Antibody Fv variants against an ArnR1-like winged helix protein

A phenylalanine on one of the target's helices is the most distinctive residue of this site, and both antibody chains touched it in the starting model. The target is an ArnR1-like winged helix-turn-helix domain-containing protein from Sulfolobaceae, possibly a single domain of it. All structures and binding effects described here were computed, and none was measured.

Target sequence: MFRAWIYQALSELSKGKKSIDELKKTLPLYGCAFDFVISALLSSGLAKRTIEGNTEYLEITDFGRATLSYPMSWHFHHRPYHYRWW

Starting Fv: VH: EVQLLESGGGLVQPGGSLRLSCAASGFLFSLKLYSWVRQAPGKGLEWVSSILPLLDQTYYADSVKGRFTISRDNSKNTLYLQMNSLRAEDTAVYYCARYLHDVYSDGLPLDVWGQGTTVTVSS VL: QAVLTQPASLSASPGASASLTCTLRSGINVGKYHIYWYQQKPGSPPQYLLRYKSDSDKQQGSGVPSRFSGSKDASANAGILLISGLQSEDEADYYCMILQGTDTVFGGGTKLTVL

This is the structural model for those sequences.
């Protein structure tokens, strides 16, 4: 469940940077679960914050994009140790 | 206190196997990005492998692909490097290291290093 | 050609400044990258010193004296570590590093001798 939430959030961020309000509207996460996922992405370096004017955005990092390089099923079951050449 | 401590080094023959461990303490282990970095005697630093947080995606230097496997056990706060088909050129001190993340930057320095464990591959 | 090139050695006098270079391979633009610097003394692991991408995006490592600083020379396609007011304890090996996507890449290192 937590891993699926991470994957969903990264998938949204791969489409472009998003404000917190935009993510609340597009992710099926509410309250503590939402806050936990955002905090985990930021503290892990899979996403970063950027500020434009008075608005804070989340932006996917290169490591966040690398996490999405395989379908979610691959992260749990198939060819897990390296993705660049396999 | 934030610490990483490697173990499992030793003398092994070419073609042999060895598993290194890196015990972490003093921080939230499962949320960090880690690497193994090695240093052959009298030589420079060489990145070996990294493991990403949360979904545990892994990356390897070309020199070790197919022979080495990085993994971790979040319940034990421990990072591993399984080394198979060892060669003389794998002889080195092996360090585990943690990346530091700032939420407003994509900078990721290696801020915490272990003391290293020595692997010697010799006939 | 190596991704990062550092001179093998450099000597400087106590109290002087040393300028350590980290040159990126042709086709890799130094402006795009954080340049990370590490110090290593004999028998010890490396220690993080600082990173530099720009004057607005840089970081000093915890406890690292301000006499260590980073910059870039765009015309030479190089990152630079400046050590001013050299002290004998600054005698060490110095490595630069970049992140190329998910790959961590080190330079060959420079041995700094303080004479």
């Amino acid at each position: 469940m937590f891993r699926a939430w991470i994957y969903q959030a990264l998938s949204e961020l791969s489409k472009g940077k998003k404000s917190i309000d935009e993510l609340k509207k597009t992710l099926p996460l509410y309250g503590c679960a939402f806050d936990f996922v955002i905090s985990a992405l930021l503290s892990s370096g899979l996403a970063k914050r950027t500020i434009e004017g008075n608005t804070e955005y989340l932006e996917i990092t290169d490591f966040g994009r690398a996490t999405l390089s395989y379908p979610m099923s691959w992260h749990f079951h198939h060819r897990p140790y390296h993705y660049r050449w396999w | 206190e934030v610490q990483l401590l490697e173990s499992g080094g030793g003398l092994v023959q070419p073609g042999g196997s060895l598993r290194l461990s890196c015990a972490a303490s003093g921080f939230l282990f499962s949320l960090k990005l880690y690497s193994w970095v090695r240093q052959a005697p009298g030589k420079g630093l060489e990145w070996v492998s990294s493991i990403l947080p949360l979904l545990d995606q892994t990356y390897y230097a070309d020199s070790v692909k197919g022979r080495f496997t990085i993994s971790r056990d979040n319940s034990k706060n421990t990072l591993y490097l399984q080394m198979n088909s060892l060669r003389a050129e794998d002889t080195a001190v092996y360090y585990c290291a943690r990346y530091l993340h700032d939420v407003y930057s994509d900078g990721l320095p290696l801020d915490v290093w272990g003391q290293g464990t020595t692997v010697t591959v010799s006939s | 050609q190596a991704v990062l090139t550092q001179p093998a050695s450099l000597s400087a006098s106590p109290g002087a400044s040393a300028s350590l270079t980290c040159t990126l391979r042709s086709g890799i633009n130094v402006g795009k990258y954080h340049i990370y610097w590490y110090q290593q003394k004999p028998g010890s692991p490396p220690q993080y010193l600082l990173r530099y991408k720009s004057d607005s995006d840089k970081q000093q490592g915890s406890g690292v004296p301000s006499r260590f600083s980073g910059s870039k020379d765009a015309s030479a396609n190089a990152g630079i570590l400046l050590i001013s007011g050299l002290q004998s304890e600054d005698e060490a090996d110095y490595y630069c590093m970049i992140l190329q996507g998910t790959d961590t890449v080190f330079g060959g290192g420079t041995k700094l001798t303080v004479l």

Binder residues carry H: for the heavy chain or L: for the light chain, and target residues have no prefix. Numbering is sequential along each chain.

Variant 1 was H:Tyr104→Met + L:Thr102→Trp. The CDR-H3 tyrosine had rested against the strand residues Arg49 and Ile51, and the CDR-L3 threonine against Phe63, the helical phenylalanine. When assessed, this binder was predicted to underperform the starting design by a wide margin. It could not be placed reliably on the target. Either the lost tyrosine or the added bulk near Phe63 may have been responsible.

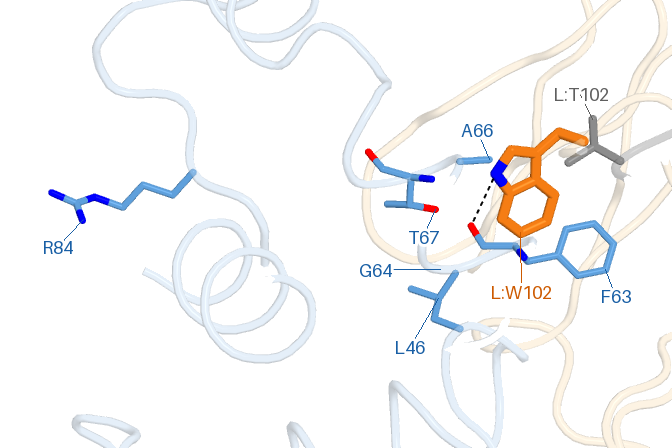
L:Thr102→Trp near Phe63, Ala66 and Thr67, with the old side chain in gray, the new one in orange and target residues in blue. Throughout, dashed lines are the polar contacts of just the one model drawn; the text follows the consensus of the predictions, so the two can differ.

Variant 2, H:Tyr104→Phe, removed only the hydroxyl from the ring lying on Arg49 and Ile51. The prediction was that this was likely detrimental to binding relative to the starting design. The binding geometry became uncertain. An aromatic ring alone was apparently insufficient, although the starting contacts did not reveal what the hydroxyl contributed.

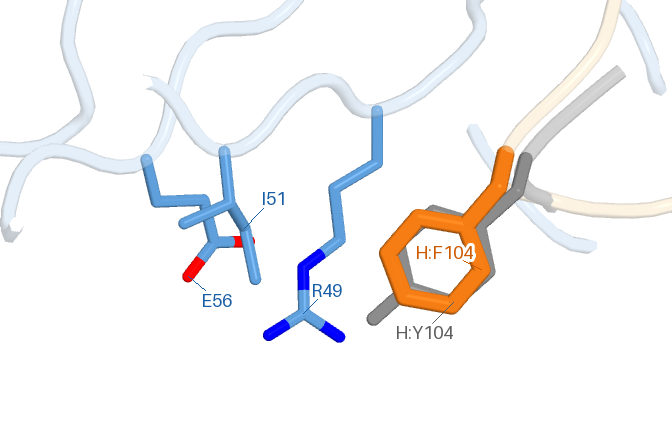
H:Tyr104→Phe with Arg49, Ile51 and Glu56.

Variant 3 combined H:Leu33→Arg + L:Asp103→Pro. The CDR-H1 leucine had touched Phe63, while the CDR-L3 aspartate had no consistent partner. The pair made the modelled interaction weaker than that of the starting design. No dependable arrangement emerged. A charge may have suited the nonpolar patch poorly, or proline may have distorted the light-chain loop.

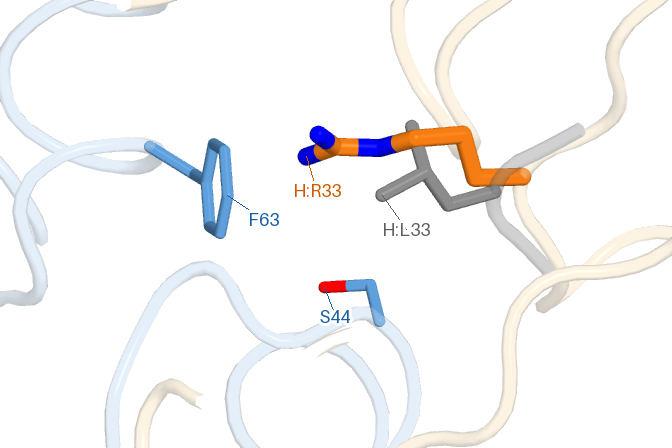
H:Leu33→Arg with Ser44 and Phe63.

Variant 4, H:Ser30→Ile, changed a CDR-H1 residue that made no lasting contact with the target. With it, the predicted association seemed to improve greatly, and this became the best design so far. The isoleucine found no regular partner either, but the binder shifted. Neighbouring H:Leu31 settled onto Phe36, Ala40 and Ser43, while H:Pro53 left Ser44 and Leu46, and H:Leu54 also left Leu46. The benefit was therefore probably indirect, coming from a loop position that laid a leucine along the target helix.

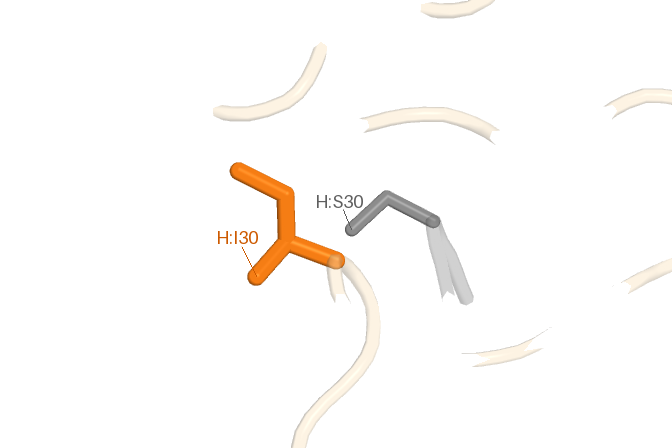
H:Ser30→Ile, with no target residue near enough to draw.

Variant 5 added H:His101→Phe + H:Leu108→Tyr, both in CDR-H3, to that design. The histidine had hydrogen-bonded to the Leu42 backbone and touched Gly45 and Lys48, and the leucine had leaned on Phe63. With these substitutions, computed binding weakened sharply. Phenylalanine kept the packing but could not form the hydrogen bond. Tyrosine stayed on Phe63 and bonded to Thr61 and the Gly45 backbone. The binder also moved, costing H:Leu31 its contacts with Phe36 and Ser43 and its backbone bond to Ser44. These losses plausibly outweighed the new bonds.

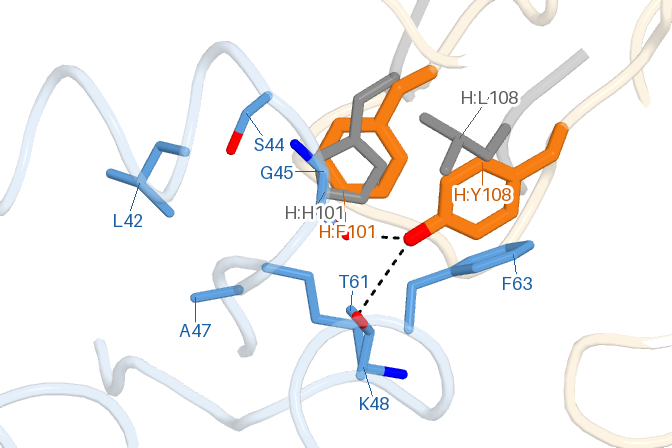
H:His101→Phe + H:Leu108→Tyr with Leu42, Gly45, Lys48, Thr61 and Phe63.

Variant 6 was H:Lys32→Ala + H:Leu108→Gln. The CDR-H1 lysine had hydrogen-bonded to Ser43, and the leucine had touched Phe63. According to the prediction, the binder was about as good at holding the target as the best design so far, and the pair was not kept. Alanine only grazed Ser43, glutamine bonded to the Ser44 backbone, and H:Tyr104 gained a hydrogen bond to Glu56. H:Asp106 lost its salt bridge to Lys48 but also escaped the like charge of Asp62. Gains and losses may have cancelled.

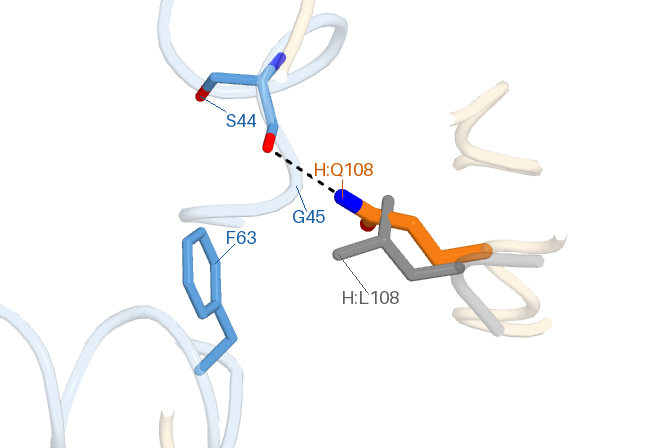
H:Leu108→Gln with Ser44, Gly45 and Phe63.

Variant 7, H:Leu33→Pro + H:Tyr104→Asn, replaced the leucine on Phe63 and the tyrosine on Arg49 and Ile51. In the computed assessment it fell far short of the best design so far. Proline touched Ser44 and Phe63, while asparagine hydrogen-bonded to Arg49 but no longer covered Ile51. The binder shifted, and H:Leu31 lost Phe36 and its backbone bond to Ser44. A need for tyrosine would fit the earlier variants, though proline may also have disturbed CDR-H1.

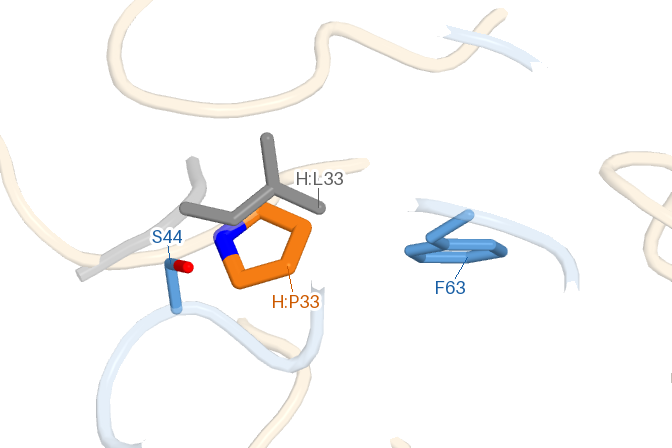
H:Leu33→Pro with Ser44 and Phe63.

Variant 8, H:Ser105→Val, altered a CDR-H3 serine that only brushed Lys48. Relative to the best design so far, it was predicted to be highly detrimental to binding. The complex had no well-defined geometry. So slight a contact did not explain this, but a β-branched side chain may have upset the loop between H:Tyr104 and H:Asp106.

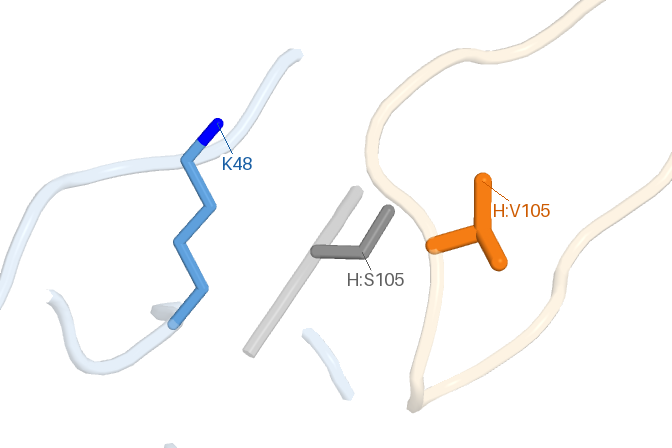
H:Ser105→Val with Lys48.

Variant 9, H:Leu55→Val, shortened a CDR-H2 residue that had nestled against Arg3, Ile6 and Tyr7, its backbone hydrogen-bonded to Arg3. This made the modelled interaction much weaker than in the best design so far. The new contacts could not be established, but valine probably lacked the reach to cover this part of the N-terminal helix.

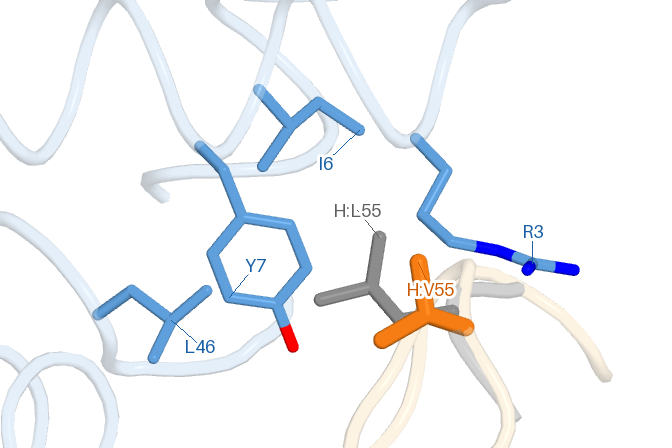
H:Leu55→Val laid onto the earlier design's pose, with Arg3, Ile6, Tyr7 and Leu46.

Variant 10 was H:Lys32→Tyr + H:Leu54→Val. The lysine had bonded to Ser43, and the CDR-H2 leucine had touched Ile6 and Phe36. With the pair, predicted association seemed to improve, and both joined H:Ile30 in the best design so far. Tyrosine lay against Ser43, while valine kept the leucine's partners and added Ala40. H:Ile30 now reached Phe36, though H:Leu52 left Phe63. A closer nonpolar fit around Phe36 was a plausible cause, but neither substitution was tested alone.

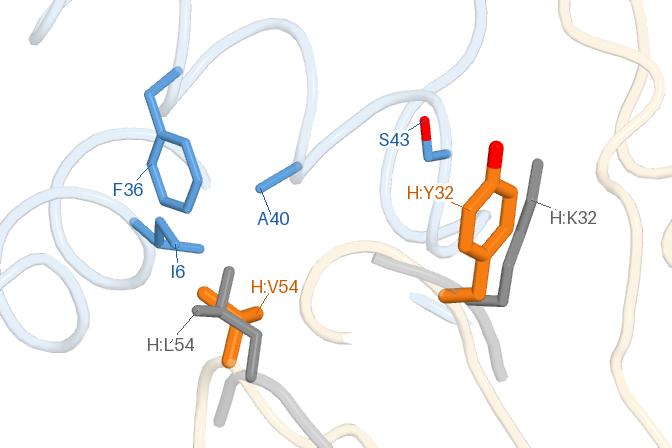
H:Lys32→Tyr + H:Leu54→Val with Ile6, Phe36, Ala40 and Ser43.

Variant 11, L:Ile28→Leu, changed a CDR-L1 residue with no persistent target contact. Computed binding held roughly steady, and the substitution was not kept. Leucine also stayed clear of the target, which probably explained the tolerance.

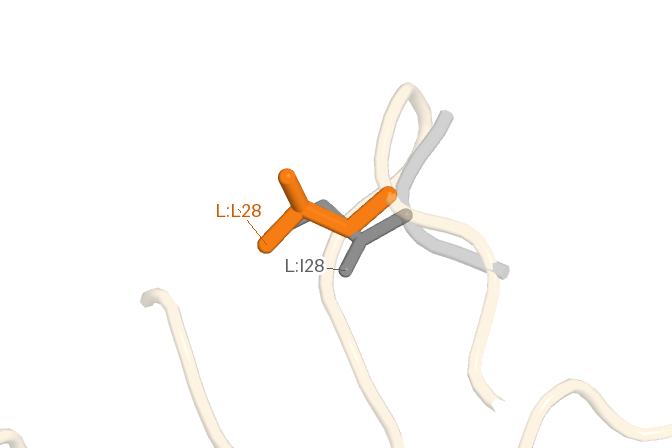
L:Ile28→Leu, with no target residue close enough to show.

Variant 12 was H:Leu33→Tyr + H:Pro53→Ile. The leucine had touched Phe63, while the CDR-H2 proline no longer had a regular partner. The prediction left the binder no better or worse at holding the target, so the best design so far stood. Tyrosine kept the Phe63 contact, and the H:Leu31 backbone gained a bond to Ser44. H:Leu52 traded Ser44 and Leu46 for Phe63 and Thr67, and H:Val54 lost Phe36. This looked like an even exchange.

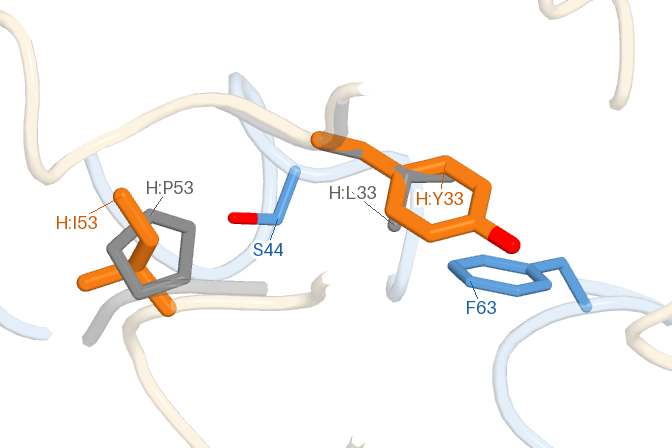
H:Leu33→Tyr + H:Pro53→Ile with Ser44 and Phe63.

Variant 13, L:Asp103→Arg, reversed the charge of a CDR-L3 residue that had no stable contact. When assessed, it was predicted to perform like the best design so far and was not adopted. Arginine did not engage the target either, suggesting that charge mattered little here.

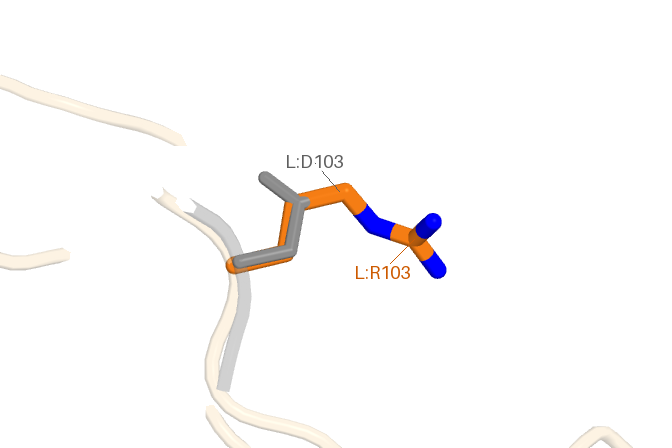
L:Asp103→Arg, with no target residue in drawing range.

Variant 14 tested H:Pro53→Ile alone, at a position without a steady hold on the target. The modelling suggested it was likely neutral for binding, and proline was retained. Isoleucine made no lasting contact, while H:Leu55 gained Leu46 and H:Val54 lost Phe36, changes that may have offset each other.

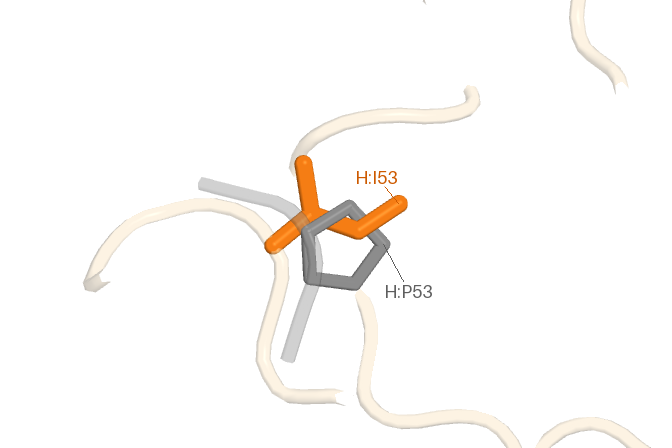
H:Pro53→Ile, with no target residue near enough to draw.

Variant 15 was H:Asp106→Tyr. This CDR-H3 aspartate had formed a salt bridge with Lys48, touched Thr61 and bonded to the Asp62 backbone, close to that residue's negative charge. The substitution made the predicted interaction far weaker than in the best design so far, leaving no trustworthy placement. Variant 6 had lost the salt bridge without net cost, so tyrosine's bulk or the loss of the backbone bond may have mattered more than charge alone.

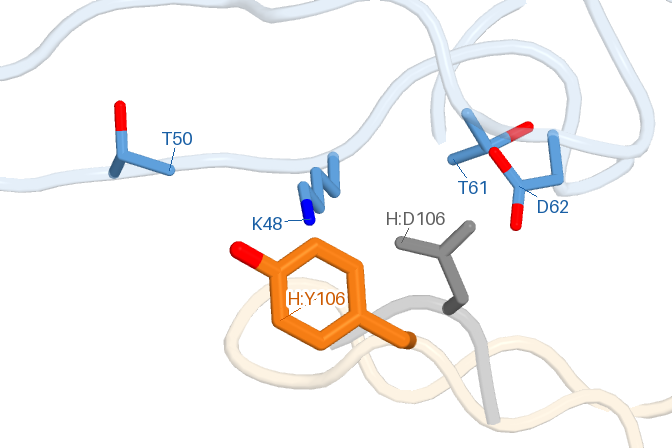
H:Asp106→Tyr laid onto the earlier design's pose, with Lys48, Thr50, Thr61 and Asp62.

Variant 16, H:Gln57→Phe, replaced a CDR-H2 glutamine that had hydrogen-bonded to Tyr7 and touched Met72. The modelled association seemed to hold, and the best design so far was unchanged. Phenylalanine rested on Tyr7 and Thr67, while H:Leu55 lost Tyr7. Ring packing apparently made up for the lost contacts.

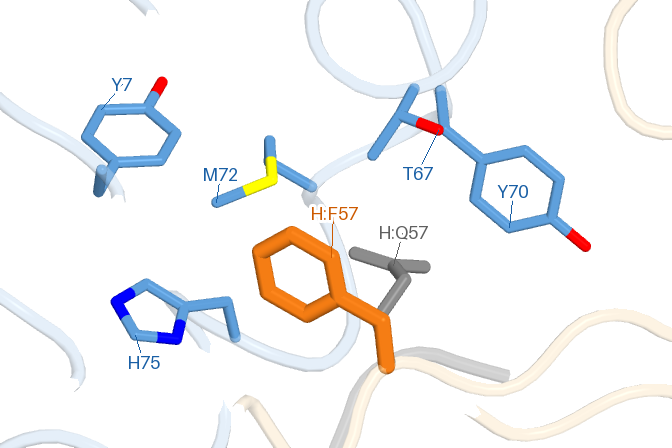
H:Gln57→Phe with Tyr7, Thr67, Tyr70, Met72 and His75.

Variant 17, H:Ile30→Leu + H:Leu108→Ile, exchanged the residues touching Phe36 and Phe63, respectively, for their isomers. With the pair, predicted binding weakened greatly against the best design so far. The binder's position could not be resolved. Since size and hydrophobicity hardly changed, side-chain branching probably mattered at one or both sites.

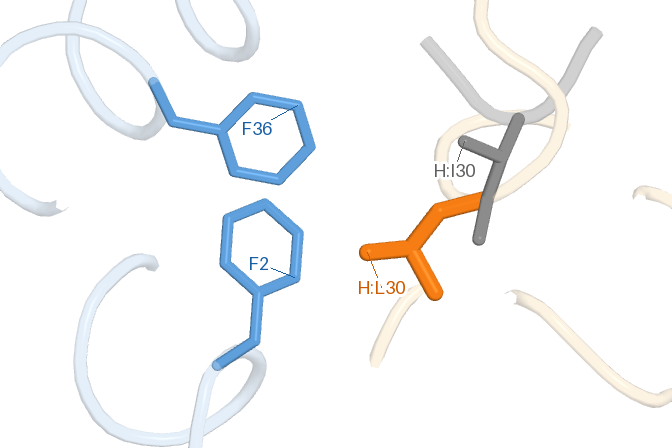
H:Ile30→Leu with Phe2 and Phe36.

The best design overall was variant 10, carrying H:Ser30→Ile + H:Lys32→Tyr + H:Leu54→Val. It was predicted to bind far better than the starting design, and its interface was modelled with confidence.

Final Fv: VH: EVQLLESGGGLVQPGGSLRLSCAASGFLFILYLYSWVRQAPGKGLEWVSSILPVLDQTYYADSVKGRFTISRDNSKNTLYLQMNSLRAEDTAVYYCARYLHDVYSDGLPLDVWGQGTTVTVSS VL: QAVLTQPASLSASPGASASLTCTLRSGINVGKYHIYWYQQKPGSPPQYLLRYKSDSDKQQGSGVPSRFSGSKDASANAGILLISGLQSEDEADYYCMILQGTDTVFGGGTKLTVL

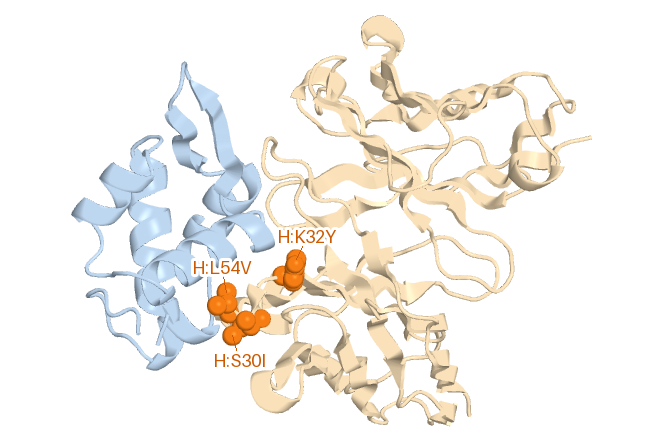
The whole final complex, with the target in pale blue, the binder in pale orange and side chains that differ from the start as orange spheres.

The predictions favored a binder that covered the target's helices with well-fitted nonpolar side chains, mostly from the heavy chain. H:Ile30, H:Leu31 and H:Val54 gathered around Phe36, H:Tyr32 lay on Ser43, and H:Leu55 seemed to need its full length against Arg3, Ile6 and Tyr7. H:Leu33, H:Tyr59, H:Leu108 and L:Thr102 surrounded Phe63. Along the strand, the favored chemistry was more polar: tyrosine at H:104 over Arg49 and Ile51, a backbone bond from H:Val103 to Arg49, a small acidic residue at H:106 beside Lys48, and histidine at H:101 bonded to the nearby Leu42 backbone.

The substitutions tried singly at H:53, H:57, L:28 and L:103 were tolerated without predicted gain. The predictions argued against replacing H:Tyr104, shortening H:Leu55, or putting valine at H:105 or tyrosine at H:106. Less directly, they also argued against changes that drew H:Leu31 off Phe36, even when new hydrogen bonds formed elsewhere.